The target is a virion structural protein from unclassified Caudoviricetes.

Target sequence: MSLAGAILISTTIVSGIYAGGSSETTTKMESIDSCWKAVGAIQDTTAANGTKVKVVRTQAGVVLEYEFDNKNIRREMSCVSM

Starting nanobody, numbered sequentially along the chain: QVQLVESGGGSVQPGESLRLSCQASGRPIILYDMAWYRQAPGKQRELVARIDMFGRTKYGDSAWGRFTISRDNTRNTVYLQMTSLNVEDTAVYYCNGYIENSWGDGGTEDYWGRGTQVTVSS

Modelled complex:
Amino acid sequence: MSLAGAILISTTIVSGIYAGGSSETTTKMESIDSCWKAVGAIQDTTAANGTKVKVVRTQAGVVLEYEFDNKNIRREMSCVSM
Amino acid sequence: QVQLVESGGGSVQPGESLRLSCQASGRPIILYDMAWYRQAPGKQRELVARIDMFGRTKYGDSAWGRFTISRDNTRNTVYLQMTSLNVEDTAVYYCNGYIENSWGDGGTEDYWGRGTQVTVSS
């Protein structure tokens, strides 16, 4: 059973010598199921090309921690039913 | 710790359908990849279907096209819809919850139910 609509919430925290900020994006999804599949695709794509990605599962969803362009990135993703 | 309890097994005739349920308690199943395995007498346990935490599925050769795994994180339950059953599907079916170690610093978790018997006979 799919609920009508869901929101993918993605919070990105960037740290490093010059960066100390965070941003949040929300993306409207057709369903909660499609939202979780999108999170999985983002996880797979982030790890593509040999990027070392630490994956932490939480009750809210998934946290990805990795290094890109000499910055440490923490990306927290979750899906909320509308 | 997670407890898994299977239900929905029973005796059916060839060609009929059954739906198995796996009720989890202790922790939310959103944390886990889930699977159904089966073991017939004298055979090794084999994968029937798996569904990861994102809802992506994979099926064993014997189940392809006939069985559907699904999960309902709000009810903390995993299902196996079985159709077009035949005598070779007779087995004990086990629910499994696990975390696949993706980066090596988390412990593996692997939980099994006690199983539910499915018997297909004419």
């Amino acid at each position: 059973m799919s609920l009508a609509g869901a929101i993918l919430i993605s919070t990105t925290i960037v740290s490093g010598i010059y960066a100390g900020g965070s941003s949040e994006t929300t993306t409207k999804m057709e369903s909660i199921d499609s939202c979780w599949k999108a999170v999985g695709a983002i996880q797979d794509t982030t790890a593509a090309n040999g990027t070392k990605v630490k994956v932490v599962r939480t009750q809210a969803g998934v946290v990805l921690e990795y290094e890109f362009d000499n910055k440490n990135i923490r990306r927290e993703m979750s899906c909320v039913s509308m | 710790q997670v407890q898994l309890v299977e239900s929905g097994g029973g005796s059916v005739q060839p060609g009929e359908s059954l739906r198995l349920s796996c009720q989890a308690s202790g922790r939310p199943i959103i944390l886990y990849d889930m699977a159904w395995y089966r073991q017939a007498p004298g055979k090794q346990r084999e994968l029937v279907a798996r569904i990861d935490m994102f809802g992506r599925t994979k099926y064993g050769d014997s189940a392809w096209g006939r069985f559907t795994i699904s999960r309902d994180n709000t009810r903390n339950t995993v299902y196996l819809q079985m159709t077009s059953l035949n005598v070779e599907d007779t087995a004990v079916y086990y629910c499994n919850g696990y975390i696949e170690n993706s980066w090596g610093d988390g412990g593996t978790e692997d939980y099994w139910g006690r199983g539910t018997q499915v018997t297909v006979s004419s």

All structures and effects on binding described here come from computation, not measurement.

The first variant makes the edit R56→N in the binder's CDR2. R56 rests against target G40 and forms a salt bridge with target D44, both on a helix. The edit is predicted to destabilize the complex, so the starting design remains the baseline. No reliable pose emerges, but asparagine is shorter and uncharged, making loss of the salt bridge the likely cost.

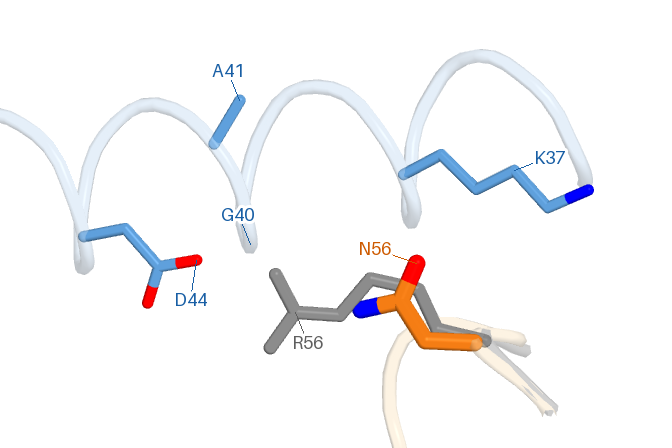
R56→N laid onto the starting pose near target K37, G40, A41 and D44, with the old side chain gray, the new one orange and target residues blue. In every panel, a dashed line is a polar contact in that particular model; the text follows the consensus of the predictions, so the two can differ.

Next come I30→L, L31→F and I99→V. In CDR1, I30 touches target W36 and Q59, while L31 lies against target R57 and T58 and hydrogen-bonds to R57 through its backbone. I99, in CDR3, has no consistent partner. The variant comes out behind in the prediction and is dropped. Its placement is uncertain, so contacts cannot show which change of hydrophobic shape matters.

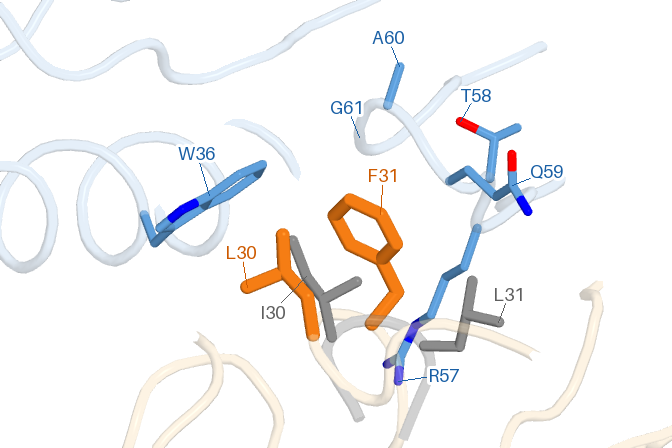
L31→F and I30→L beside target W36 and the stretch from R57 to G61.

Y32→N, M53→P and W103→F place an edit in each CDR. Y32 grazes target R57, M53 packs against target R57 and V62, and W103 leans on target K54. Together the edits are predicted to destabilize the complex, and the baseline stands. There is no dependable pose to inspect. Proline may distort CDR2, though the other edits could also be responsible.

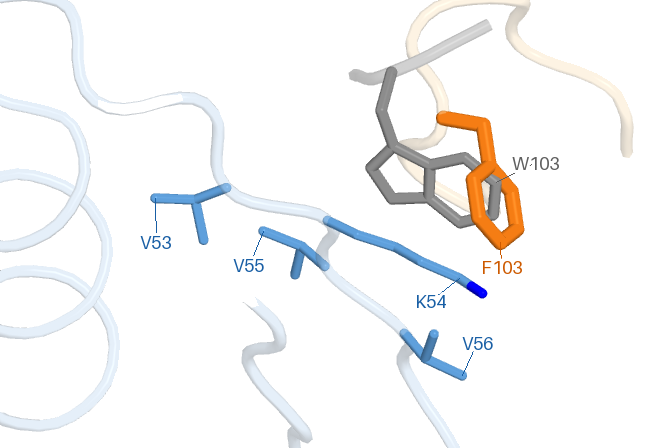
W103→F near target V53, K54, V55 and V56.

P28→S, I30→F and L31→G all fall in CDR1. P28 touches target Q59, I30 meets target W36 and Q59, and L31 contacts target R57 and T58. This variant comes out ahead in the prediction and becomes the baseline. F30 extends its packing to target A60 and G61, G31 keeps only the backbone hydrogen bond to R57, and S28 has no lasting contact. Binder W103 shifts from target K54 to Q59. Glycine may let CDR1 settle more comfortably against the target's loop, but no edit is isolated.

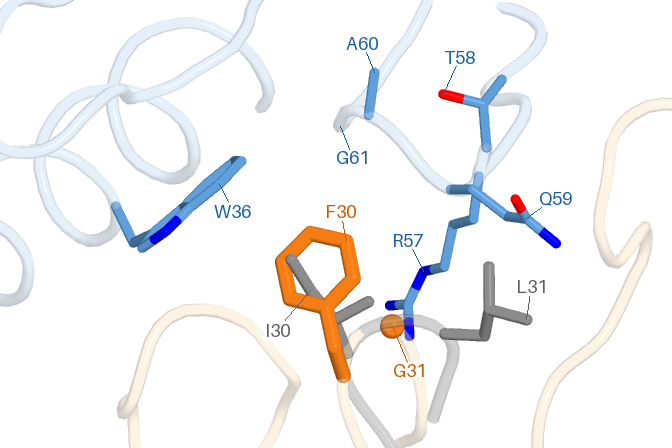
I30→F and L31→G with target W36, R57, T58, Q59, A60 and G61.

The next variant pairs R27→L with D33→Q. Binder R27 has no steady hold on the target, while binder D33 forms a salt bridge with target R57. The pair is predicted to destabilize the complex greatly and is discarded. No pose can be trusted. Removing the negative charge opposite R57 is a plausible cause, although R27→L may contribute.

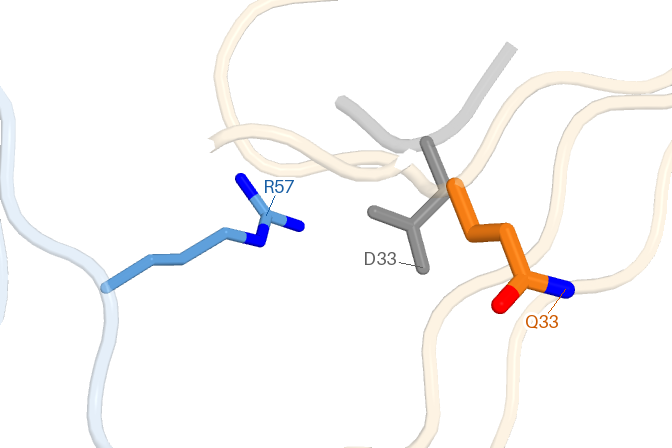
The binder's D33→Q edit beside target R57.

G31→F, Y98→I and I99→V are tried together. In the baseline, G31 bonds to target R57 through its backbone, I99 packs against that same arginine, and Y98 makes no regular contact. The variant comes out far behind in the prediction, leaving the baseline unchanged. Its position on the target is unresolved. A ring at 31 could crowd R57, and the smaller CDR3 residues could weaken the surrounding support.

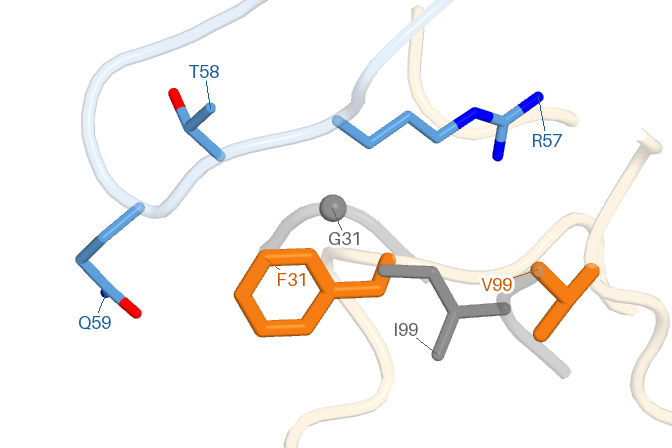
G31→F and I99→V near target R57, T58 and Q59.

G55→Y changes a CDR2 glycine that only brushes target K37. This edit alone is predicted to destabilize the complex severely, and G55 stays. Without a reliable pose the reason is an inference: tyrosine is probably too bulky for the space beside the target helix.

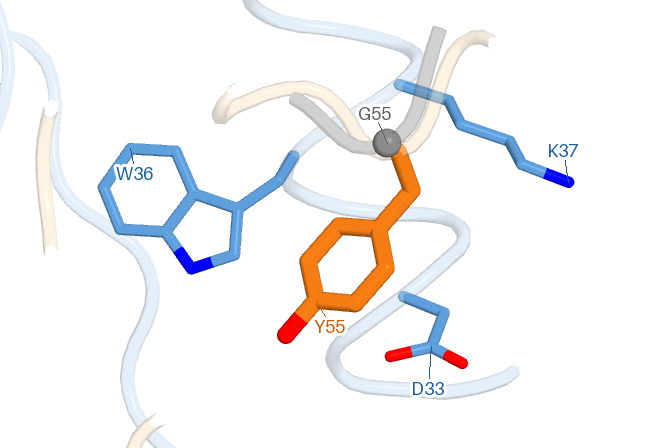
G55→Y next to target D33, W36 and K37.

F30→I restores the starting residue at 30, alongside W103→E. F30 lies against target W36, Q59, A60 and G61. W103 touches target T58 and Q59 and shares a backbone-to-backbone hydrogen bond with target R57. In the prediction the variant comes out far ahead, and both edits enter the baseline. I30 still meets W36, Q59 and A60, while E103 keeps the backbone bond and packs against target V56 and T58. Binder R27 now touches Q59, the S28 backbone hydrogen-bonds to it, and M53 reaches target G61, though R56 leaves target G40. Shedding the aromatic rings may allow a closer fit, but the credit belongs to the pair.

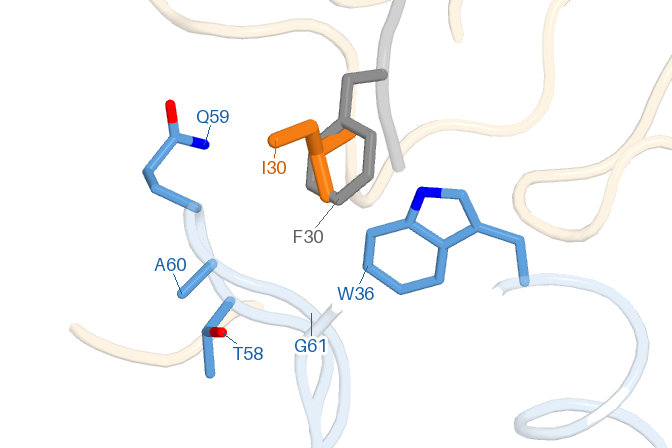
F30→I among target W36, T58, Q59, A60 and G61.

Y32→F is combined with F54→E. Y32 skims target R57 and Q59, whereas F54 sits on the helix against target W36, V39, G40 and Q43. The combination is predicted to destabilize the complex strongly and is set aside. No convincing pose results. Replacing a phenyl ring with a carboxylate on this largely nonpolar patch seems the likelier problem, though the edits are not tested separately.

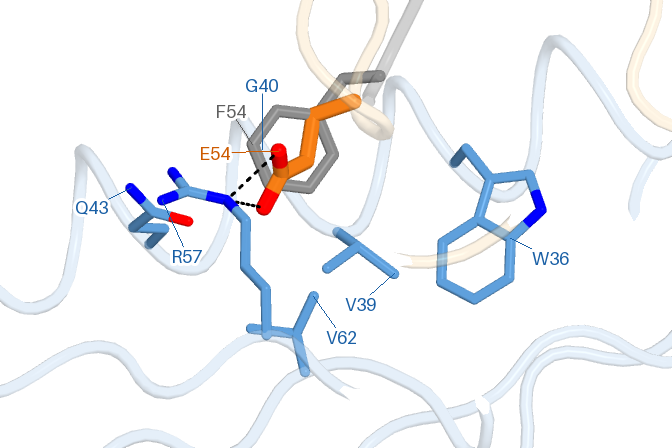
F54→E with target W36, V39, G40, Q43, R57 and V62.

Another CDR1 variant carries R27→K, G31→N and Y32→E. R27 rests on target Q59, G31 makes its backbone bond to target R57, and Y32 lightly touches both. It comes out far behind the baseline in the prediction, and none of the edits is kept. The new contacts are unknown. A side chain at 31 may no longer fit, or CDR1 may depend on the Y32 ring for its shape.

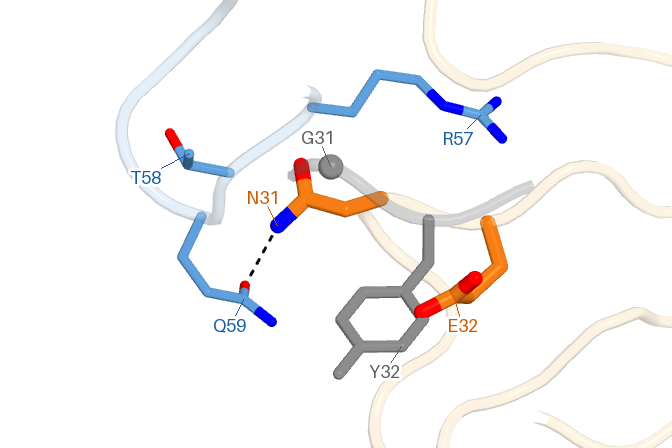
G31→N and Y32→E beside target R57, T58 and Q59.

G31→E and M53→I follow. G31 hydrogen-bonds to target R57, and M53 packs against target W36, R57 and G61. These edits are predicted to destabilize the complex by a wide margin, so the baseline holds. The binder cannot be placed with confidence. Every replacement of G31 has fared poorly, suggesting tight space, but always alongside other edits. Here, branched isoleucine might also fit less easily than flexible methionine.

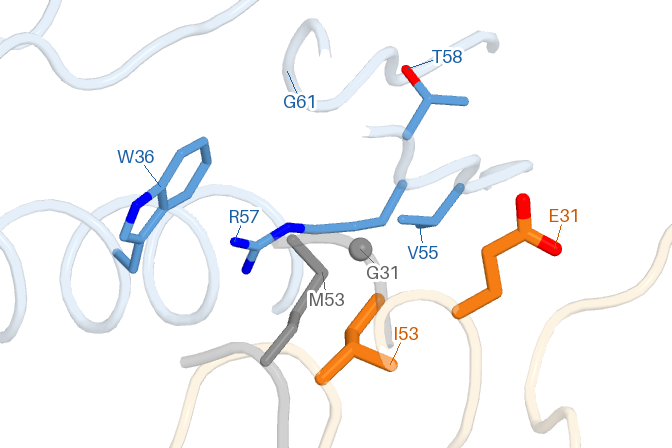
M53→I and G31→E near target W36, V55, R57, T58 and G61.

I30→V and S102→A each trim a side chain. I30 contacts target W36, Q59 and A60, and S102 just reaches target V56 and R57. The variant comes out about level in the prediction, and the baseline is retained. V30 keeps the same partners, and A102 is as peripheral as serine. Apparently neither the extra methyl group of isoleucine nor the serine hydroxyl adds much.

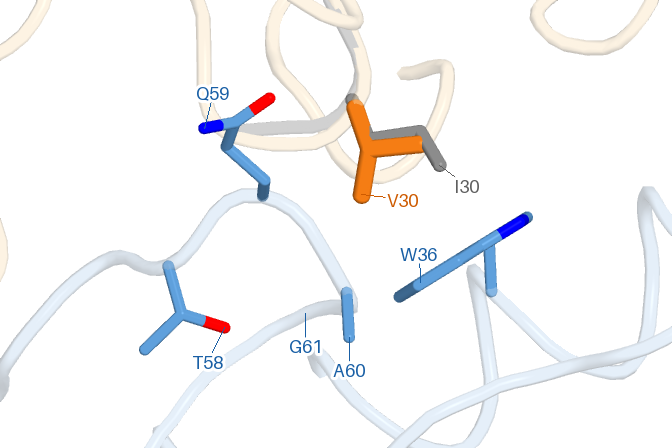
I30→V beside target W36 and the loop from T58 to G61.

In CDR3, N101→T accompanies D105→S. The N101 backbone hydrogen-bonds to the backbone of target R57, while D105 has no stable contact. The variant comes out behind in the prediction and is not carried forward. Neither new residue engages the target steadily, and binder E103 loses its bond to R57 and its packing with target T58. A new backbone bond from I30 to target Q59 does not compensate. Threonine, branched close to the backbone, may pull CDR3 out of alignment, though D105→S could share the blame.

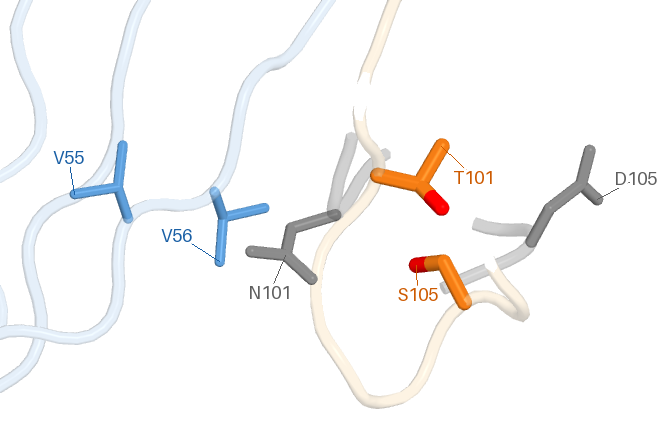
N101→T and D105→S near target V55 and V56.

I30→L is now made alone, at the residue touching target W36, Q59 and A60. It is predicted to destabilize the complex, so isoleucine stays. L30 keeps W36 and A60 but loses Q59. Since valine preserves that contact, branching near the backbone seems to suit this spot better than the more distant fork of leucine.

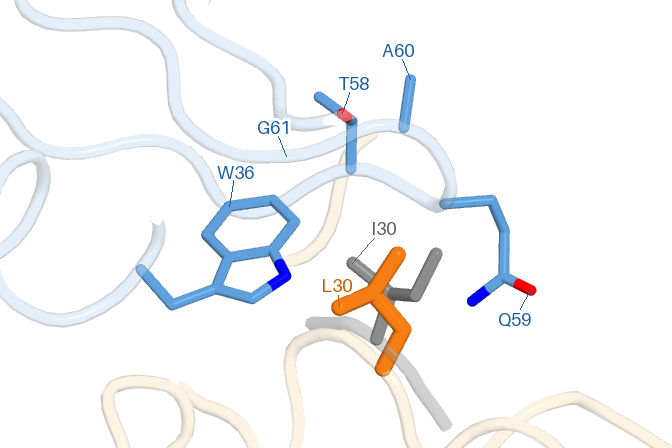
I30→L with target W36, T58, Q59, A60 and G61.

G55→S returns to the CDR2 glycine at the edge of target K37. The edit is predicted to stabilize the complex and joins the baseline. S55 hydrogen-bonds to target D33 and packs against both that residue and K37. Its neighbor F54 gains a backbone-to-backbone hydrogen bond with K37. Serine appears small enough to fit where tyrosine does not, while offering a polar group to the helix.

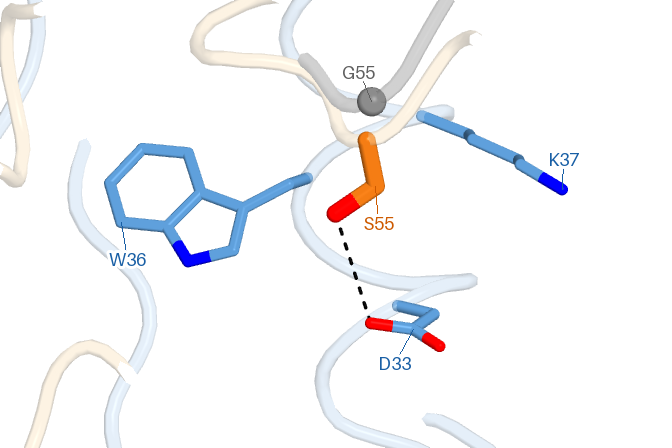
G55→S next to target D33, W36 and K37.

E100→K reverses the charge of a CDR3 residue in marginal contact with target R57. The prediction has this variant coming out behind, and E100 remains. K100 finds no steady partner. Binder D105 gains a salt bridge with target K54, but N101 and E103 lose their backbone bonds to R57, and E103 leaves target T58. A positive charge near the arginine may push CDR3 into a less favorable position.

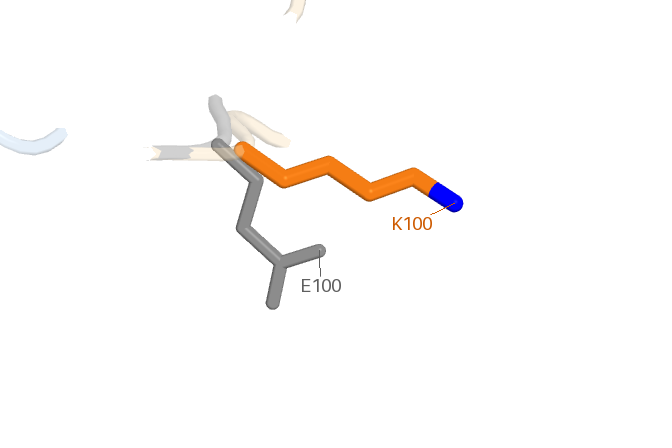
E100→K, with no target residue close enough to be drawn.

I30→L is tried on the baseline that now contains S55, where I30 still meets target W36, Q59 and A60. It again comes out behind in the prediction and is dropped. L30 loses Q59 as before, and new packing of binder M53 and F54 against target V62 does not make up the difference. The repeat supports the idea that shape matters here beyond hydrophobicity.

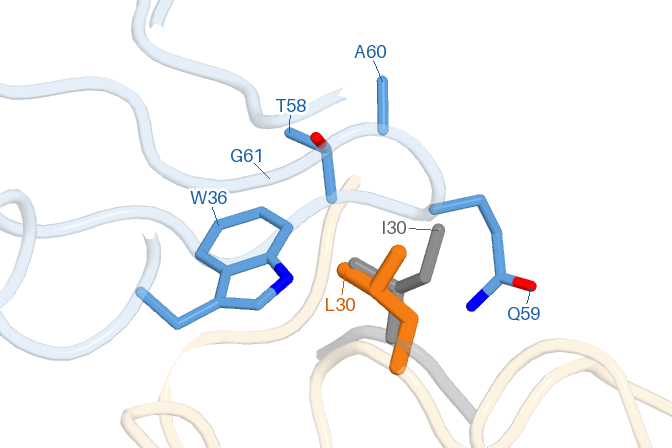
I30→L in the S55 background, beside target W36 and T58 through G61.

Y98→F and E103→L both alter CDR3. Y98 grazes target R57, while E103 bonds to the R57 backbone and rests against target T58. The pair is predicted to destabilize the complex, and the baseline stands. Neither new residue holds a contact, binder N101 loses its bond to R57, and S55 no longer packs against target K37. Leucine has the same backbone groups as glutamate, so the lost bonds suggest a shifted loop, which either edit could cause.

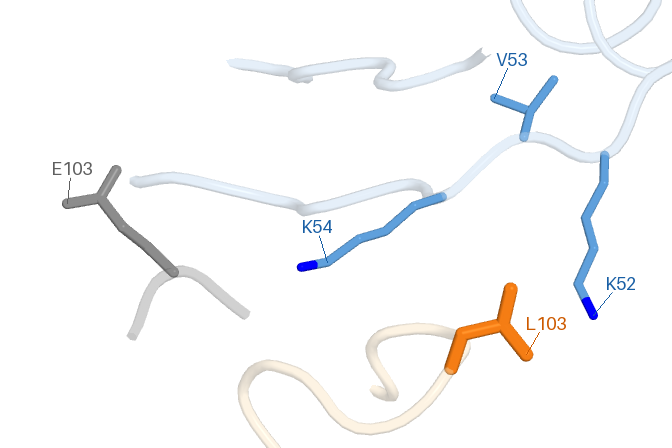
E103→L, with the previous binder laid onto the new pose, near target K52, V53 and K54.

The best design overall carries P28→S, L31→G, G55→S and W103→E, with position 30 back at isoleucine. It comes out far ahead of the start in the prediction, and its interface is modelled with confidence.

Final sequence: QVQLVESGGGSVQPGESLRLSCQASGRSIIGYDMAWYRQAPGKQRELVARIDMFSRTKYGDSAWGRFTISRDNTRNTVYLQMTSLNVEDTAVYYCNGYIENSEGDGGTEDYWGRGTQVTVSS

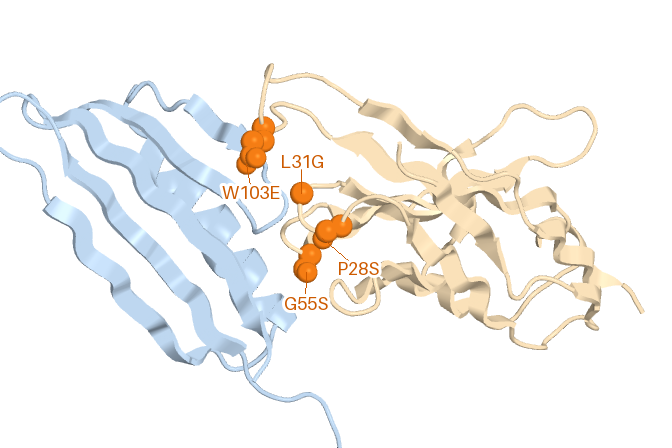
The whole final complex, with the target pale blue, the binder pale orange and the side chains that differ from the start as orange spheres.

The predictions favor a binder that surrounds target R57, with a salt bridge from binder D33, packing from M53 and I99, and backbone hydrogen bonds from G31, N101 and E103. Against target W36, Q59 and A60, they favor isoleucine or valine at binder position 30, with R27 and S28 also engaging Q59. Along the target helix, they favor an aromatic F54 on the nonpolar patch, a small polar S55 facing target D33 and K37, and a positive R56 opposite target D44.

Single edits show that the predictions disfavor leucine at binder position 30, a bulky tyrosine at 55, a neutral asparagine at 56 and lysine at 100. Combined edits argue, less conclusively, against replacing G31 or M53, neutralizing binder D33, putting a charge at 54, or making CDR3 changes that break its backbone pairing with target R57.